The target is a bacterial prophage protein. Its binding site is a largely helical surface where hydrophobic side chains lie among charged ones, and the binder is a 119-residue nanobody.

Target sequence: MRDFTLRFSDKADFRAFLRKLNWEEDEELQNAILVDEIGFTFSESGVSADGEPEYTRDEGYFVNIRLLDDGFDESVFREWVVTPERPLREWF

Starting nanobody: QVQLQESGGGLVQAGGSLRLSCAASERYYGIISMGWYRQAPGKEREFVATINFIGSTKYADSVKGRFTISRDNAKNTVYLQMNSLKPEDTAVYYCAADSLRSPEEYTYWGQGTQVTVSS

The two are predicted to dock like this:
């Protein structure tokens, strides 16, 4: 099994990626790859006058994938793959 | 854009074998699937075989059991092993590829390689 984090500009960009894969109509593909749609993430940017944390949206729309077989050509995702300093979300 | 280079076509007697190759440019790493179509004179182009990035294959009924598509990821190359060839397999064989980096409805085509099966 191999895990990757993908970065898209927004949800629409991710949906276009899925359409190109024919994801919604390809049951074999759906069974071969696990998808964890994280979405936008937020970082604390300061504190409000009331003492509550303030947040700024990070750049990028993130999706974790897990390839369940070793024979897959993962280079197909190369343009979208990122390596965050720490995992955005862990698999169970 | 994806550039495709076919090779391996030729003249063969019925019952013989040929192996077609199609190499894709390394600049297009986002290739979802590659495959083969063929067109005989006076006929429409027809599907032969395809293989996608997870290794899933599909074949036209007319070639099942005789043709095998395979992929070498290290060389970015797809092969079509054609066994038990028949005169009705005579056609120009075209390599085709779909890419995540291409417009959604655009298939890239090679220039074709002639396969001629004599009786």
């Amino acid at each position: 099994m191999r895990d990757f984090t993908l970065r898209f500009s927004d949800k629409a960009d991710f949906r276009a990626f899925l359409r190109k894969l024919n994801w919604e109509e390809d049951e074999e593909l759906q069974n071969a790859i696990l998808v964890d749609e994280i979405g936008f993430t937020f970082s604390e940017s300061g504190v409000s006058a009331d003492g509550e944390p303030e947040y700024t949206r990070d750049e990028g729309y993130f999706v974790n994938i897990r390839l369940l077989d070793d024979g897959f050509d993962e280079s197909v995702f190369r343009e979208w793959v990122v390596t965050p300093e720490r995992p955005l979300r862990e698999w169970f | 854009q994806v550039q495709l280079q076919e090779s391996g076509g030729g003249l063969v007697q019925a019952g013989g074998s040929l192996r077609l190759s199609c190499a894709a440019s390394e600049r297009y790493y986002g290739i979802i699937s590659m495959g083969w179509y063929r067109q005989a004179p006076g006929k429409e182009r027809e599907f032969v075989a395809t293989i996608n990035f997870i290794g899933s294959t599909k074949y036209a009924d007319s070639v099942k059991g005789r043709f095998t598509i395979s992929r070498d990821n290290a060389k970015n190359t797809v092969y079509l092993q054609m066994n038990s060839l028949k005169p009705e397999d005579t056609a120009v064989y075209y390599c085709a590829a779909d890419s995540l980096r291409s417009p959604e409805e655009y298939t890239y085509w090679g220039q074709g390689t002639q396969v001629t099966v004599s009786s």

All structures and effects on binding described here come from computed models of the complex, not from measurements. Numbering is sequential along each chain and follows no antibody scheme.

In the starting model, the nanobody's CDR2 sets F53 against target L21, L29, I33, V76 and F77, with I54 alongside. CDR3 places L100 among target F17, K20, L21, V76 and W80, while CDR1 contributes Y29 and I32. Each trial mutates the baseline, meaning the best design so far.

Trial 1 combines Y29N in CDR1 with P103Q in CDR3, and computationally the variant binds comparably to the baseline. Y29 lies against target S75 and R78, and P103 only grazes target K20. The variant has no reliable placement, so contacts cannot explain the tie, and the starting design stays.

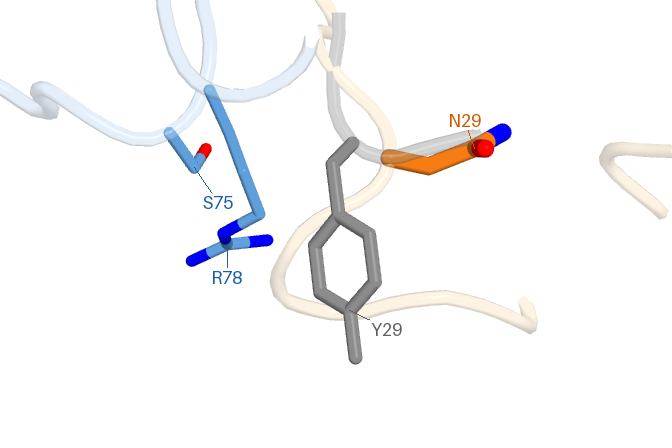
Y29N beside target S75 and R78, with the old side chain gray, the new one orange and target residues blue. These views use one predicted model apiece and draw its polar contacts as dashes; the text goes by what most predictions agree on, which may be fewer bonds.

Trial 2 makes I32Y in CDR1 and G55R in CDR2, and is predicted to bind better than the baseline. Y32 keeps the isoleucine's contact with target L21 but loses K20, while R55 reaches target G71 from a position that had no steady partner. Binder I54 also gains target A32, and binder Y29 loses target S75. The added reach may help, though neither mutation is isolated. Both carry forward.

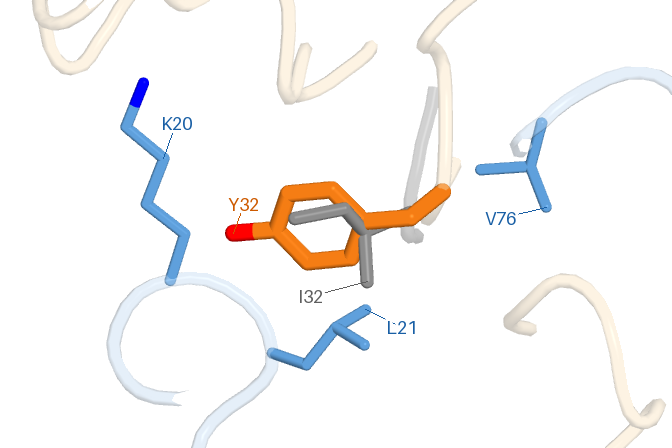
I32Y with target K20, L21 and V76.

In trial 3, I31L and L100E together sharply decrease predicted affinity. I31 only brushes target V76, whereas L100 sits in a hydrophobic patch and makes a backbone hydrogen bond to target K20. The variant cannot be placed with confidence, but the cost of burying a carboxylate is a plausible cause.

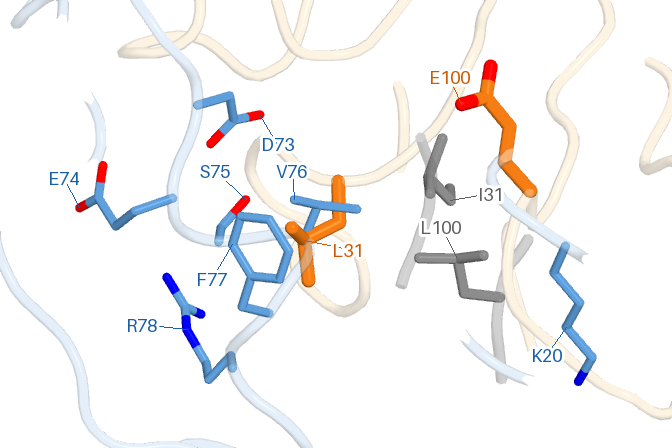
L100E and I31L laid onto the earlier design's pose, near target K20 and D73 through R78.

For trial 4, I54M, the prediction is much weaker binding than the baseline. I54 fits against target E28, L29, A32 and F72. Methionine is also hydrophobic, but longer, unbranched and more flexible, so shape may matter here. There is no dependable model of its contacts.

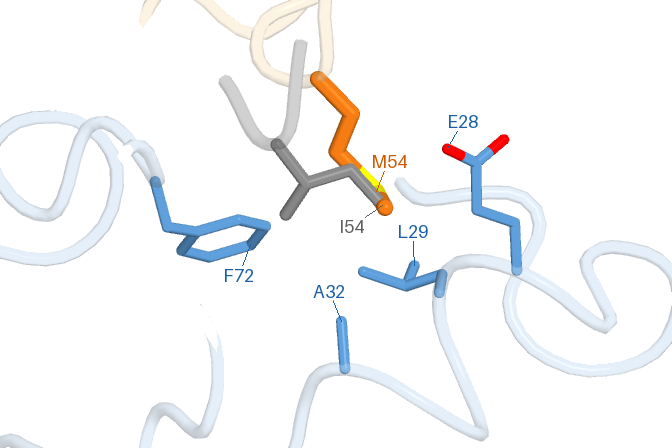
I54M with target E28, L29, A32 and F72.

Trial 5 puts I54Y at the same CDR2 position, and computationally it compares very unfavorably with the baseline. Again the pose is uncertain. I suspect that the space isoleucine occupies by target L29 and F72 cannot take a large, flat ring.

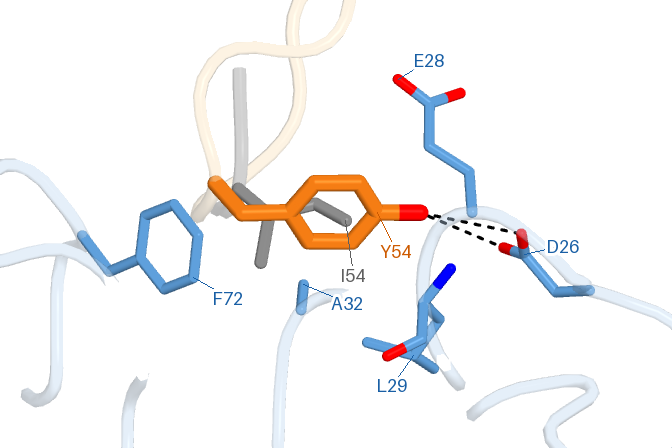
I54Y with target D26, E28, L29, A32 and F72.

Trial 6, R101Y in CDR3, is predicted to bind about as well as the baseline. R101 forms a salt bridge with target E79 in the starting model, but in this baseline it merely skims K20 and E79. Tyrosine rests against target E79 and W80 and hydrogen-bonds to the E79 backbone. These extra contacts bring no evident gain, and the mutation is not kept.

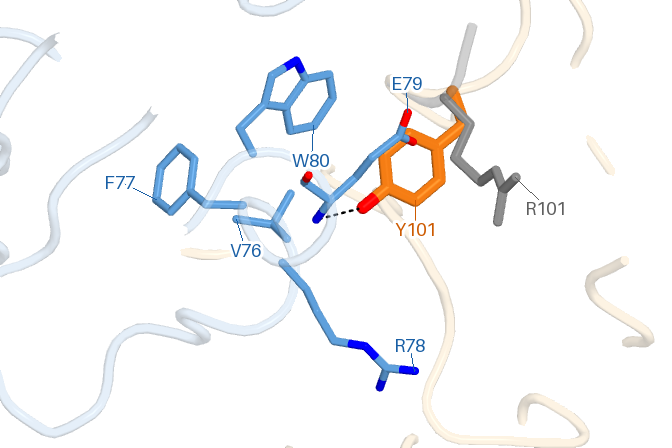
R101Y beside target V76 through W80.

In trial 7, G30Y and R55L decrease the nanobody's predicted affinity. G30 hardly meets target S75 and V76, while Y30 contacts target E79 and W80 and hydrogen-bonds to E79. L55 still touches target G71, and binder S102 gains a hydrogen bond to target K20. The contacts do not explain the decline; losing glycine's flexibility or arginine's charge could contribute.

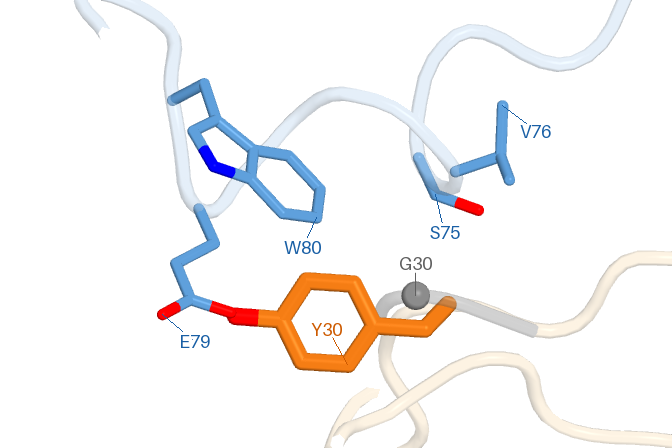
G30Y with target S75, V76, E79 and W80.

For trial 8, Y29Q, predicted binding is essentially unchanged. The ring's contact with target R78 disappears and glutamine finds no steady partner, while binder R101 settles against target E79. This CDR1 tyrosine seems dispensable, but the baseline stays as it is.

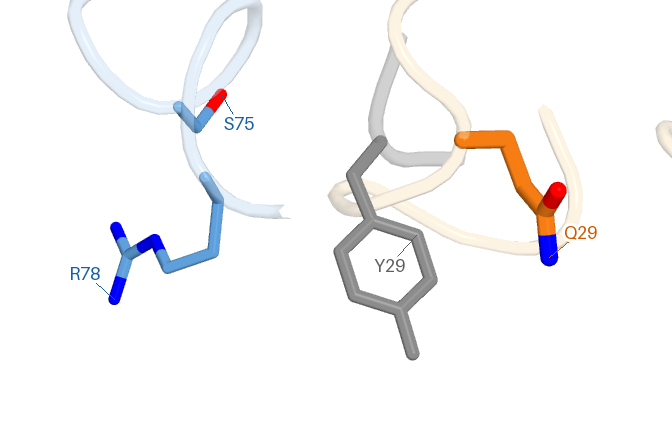
Y29Q with target S75 and R78.

Trial 9 pairs the reversion Y32I with R101K, and computationally this binder compares favorably with the baseline. Either residue at 32 touches target L21, while K101 lies against target E79 and forms a salt bridge that the baseline's arginine lacks. That charge pair is an appealing explanation, though the reversion may contribute too. Both mutations enter the baseline.

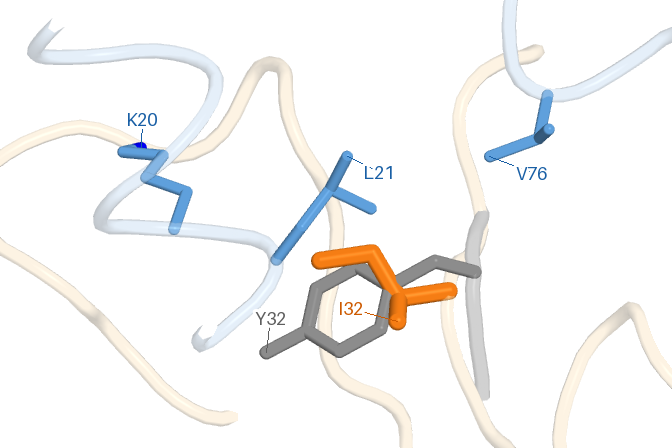
Y32I with target K20, L21 and V76.

Trial 10, G30M, is predicted to bind far worse than this baseline. G30 makes only glancing contact with target V76, and the variant yields no trustworthy pose. With so little contact to lose, the cause may lie in CDR1 itself, which could need the backbone freedom of glycine.

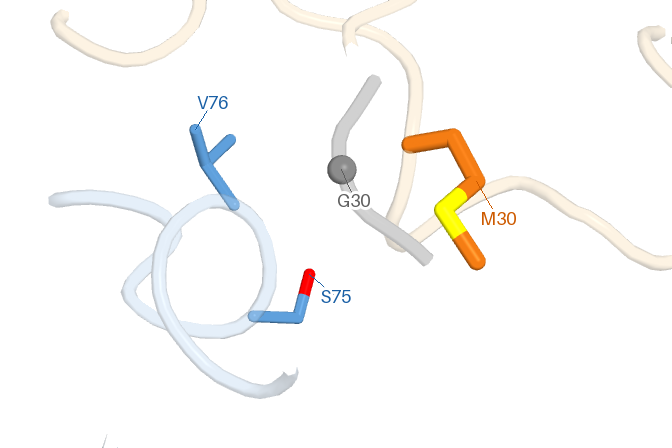
G30M with target S75 and V76.

In trial 11, R55Q and L100D greatly decrease modelled affinity. In the baseline, R55 hydrogen-bonds to the backbone of target G71, and L100 nestles among target F17, K20, L21, V76 and W80. The new contacts are uncertain. A short, charged aspartate should suit that patch poorly, although R55Q may share the blame.

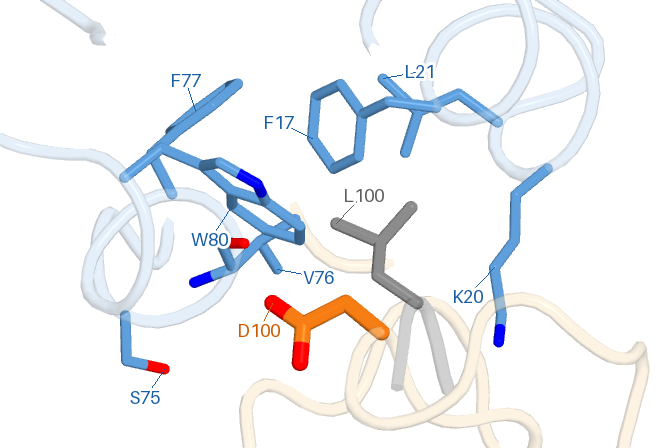
L100D with target F17, K20, L21, V76 and W80.

For trial 12, L100D with S102H, the prediction is again much weaker binding. Neither new residue holds a steady contact, so the leucine's packing and the backbone hydrogen bond from S102 to target K20 both vanish. Binder K101 loses its salt bridge, and I54 loses target A32. New contacts from binder I32 and F53 to target K20 and D73, respectively, apparently cannot make up for a loosened CDR3.

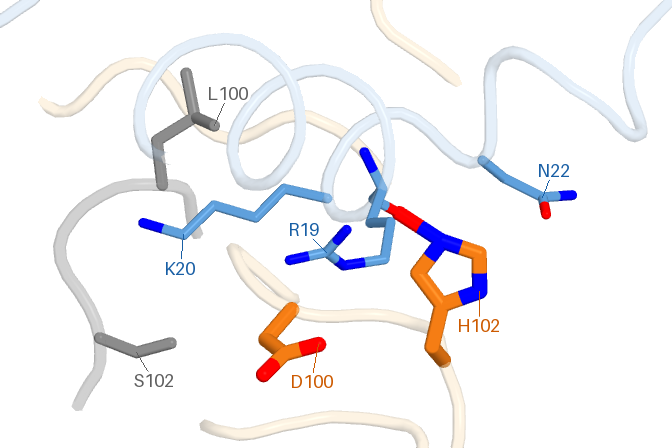
L100D and S102H near target R19, K20 and N22, with the old binder laid onto the new pose.

Trial 13 combines Y29N with F53D, and computationally it compares very poorly with the baseline. Y29 by now has no steady contact, whereas F53 lies among target L21, L29, I33, V76 and F77 and shares a main-chain hydrogen bond with target D73. No reliable pose emerges. Since changes at 29 are tolerated in earlier trials, exchanging the ring for a charge is the likelier cause.

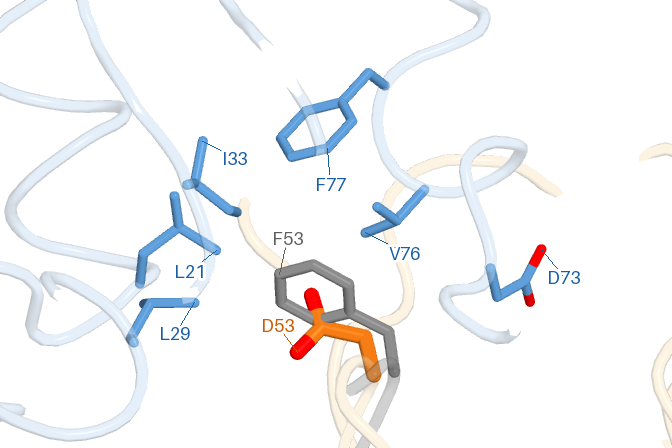
F53D laid onto the earlier design's pose, with target L21, L29, I33, D73, V76 and F77.

Trial 14, K101N, is expected to bind far worse than the baseline. It removes the lysine that pairs with target E79, and the variant's placement is unresolved. Charge alone is an incomplete explanation, because neutral tyrosine matches arginine in trial 6. Asparagine may simply be too short, or may alter the loop.

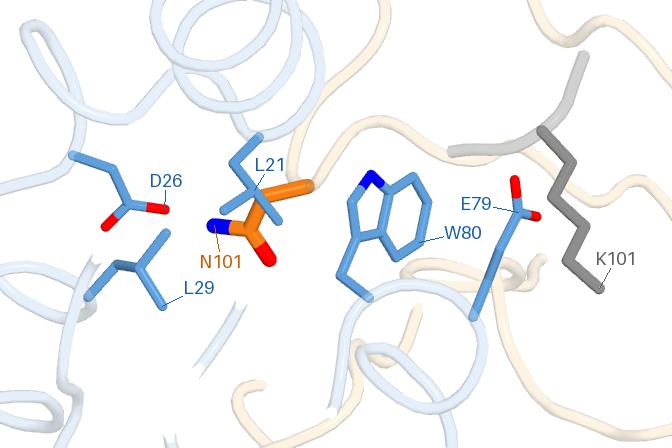
K101N laid onto the earlier design's pose, with target L21, D26, L29, E79 and W80.

In trial 15, F53M and I54Y strongly decrease predicted affinity. These mutations replace the neighboring CDR2 side chains that cover target L29 and its surroundings, and the resulting contacts are uncertain. I54Y is already very damaging alone, so this says little about methionine at 53.

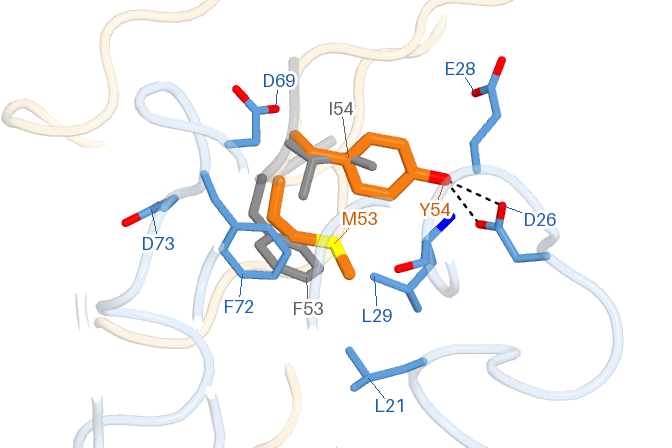
F53M and I54Y with target L21, E28, L29, F72 and D73.

For trial 16, I31Y with I54V, predicted binding is weaker than the baseline. Y31 grazes target D73 as well as V76, and V54 keeps target L29, A32 and F72 while trading E28 for I33. Binder Y28 and N52 gain hydrogen bonds to target R78 and D26, respectively, and F53 gains packing against target D73. The contacts give no clear reason for the loss, though valine's resemblance to isoleucine may explain why it is milder than with methionine or tyrosine.

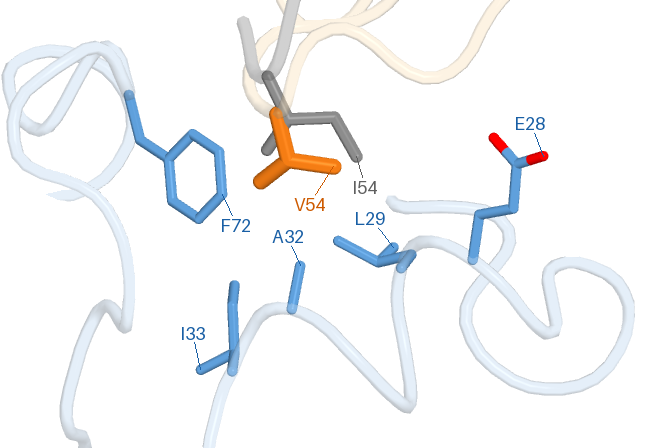
I54V with target E28, L29, A32, I33 and F72.

Trial 17 makes S99E and K101R in CDR3, and computationally it compares unfavorably with the baseline. E99, like the serine, only skims target K20, despite its complementary charge. R101 makes a backbone hydrogen bond to target K20 but lacks the salt bridge to E79, and binder I32 loses target L21. This fits a preference for lysine at 101 without isolating it.

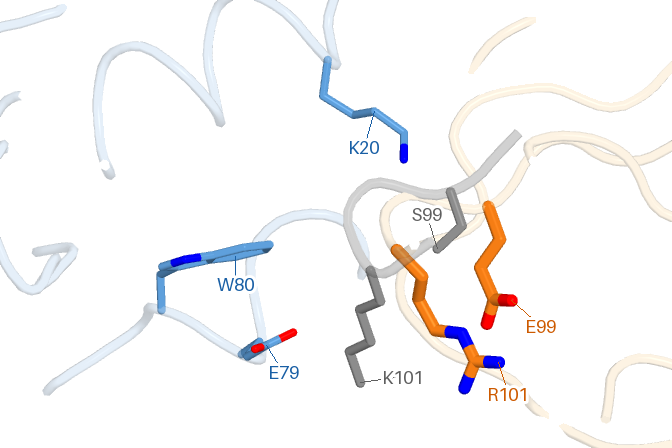
K101R and S99E with target K20, E79 and W80.

Trial 18, L100I, is predicted to bind better than the baseline and is kept. Isoleucine retains the contacts with target F17, K20, L21, V76 and W80 and adds a backbone hydrogen bond to K20, which binder I32 now also touches. Branching closer to the backbone may steady the loop while preserving the hydrophobic fit.

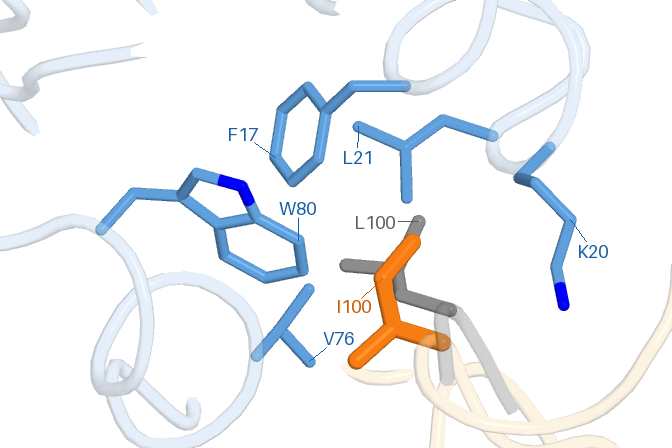
L100I with target F17, K20, L21, V76 and W80.

The best design overall is the one from trial 18, which differs from the start by G55R, L100I and R101K. It is predicted to bind far better than the starting nanobody, with moderate confidence in the modelled interface.

Final nanobody: QVQLQESGGGLVQAGGSLRLSCAASERYYGIISMGWYRQAPGKEREFVATINFIRSTKYADSVKGRFTISRDNAKNTVYLQMNSLKPEDTAVYYCAADSIKSPEEYTYWGQGTQVTVSS

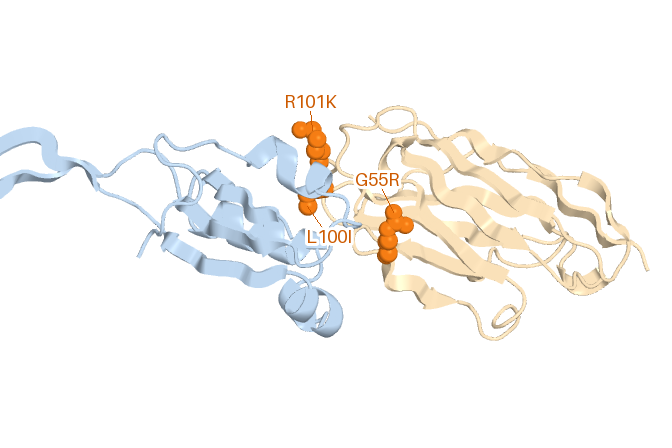
The whole final complex, with the target pale blue, the binder pale orange and the side chains that differ from the start as orange spheres.

Against this target, the predictions favor hydrophobic anchors in both CDR2 and CDR3. These are phenylalanine at binder position 53 over target L21, L29 and F77, isoleucine at 54 against target L29 and F72, and a branched aliphatic residue at 100, preferably isoleucine, against target F17, V76 and W80. Around them, the preferred design has K101 pairing with target E79 and R55 reaching the backbone of target G71, although each arrives alongside another mutation. Its CDR3 backbone hydrogen-bonds to target K20, binder S56 hydrogen-bonds to target E28, and binder R71 and E104 form salt bridges with target D73 and R19, respectively.

Binder position 29 appears forgiving, while 30 seems best left as glycine. The models disfavor methionine or tyrosine at 54, asparagine at 101, and every tested combination that puts an acidic side chain at 53 or 100. Additional contacts alone do not reliably improve predicted binding; the shape of the hydrophobic anchors appears to matter more.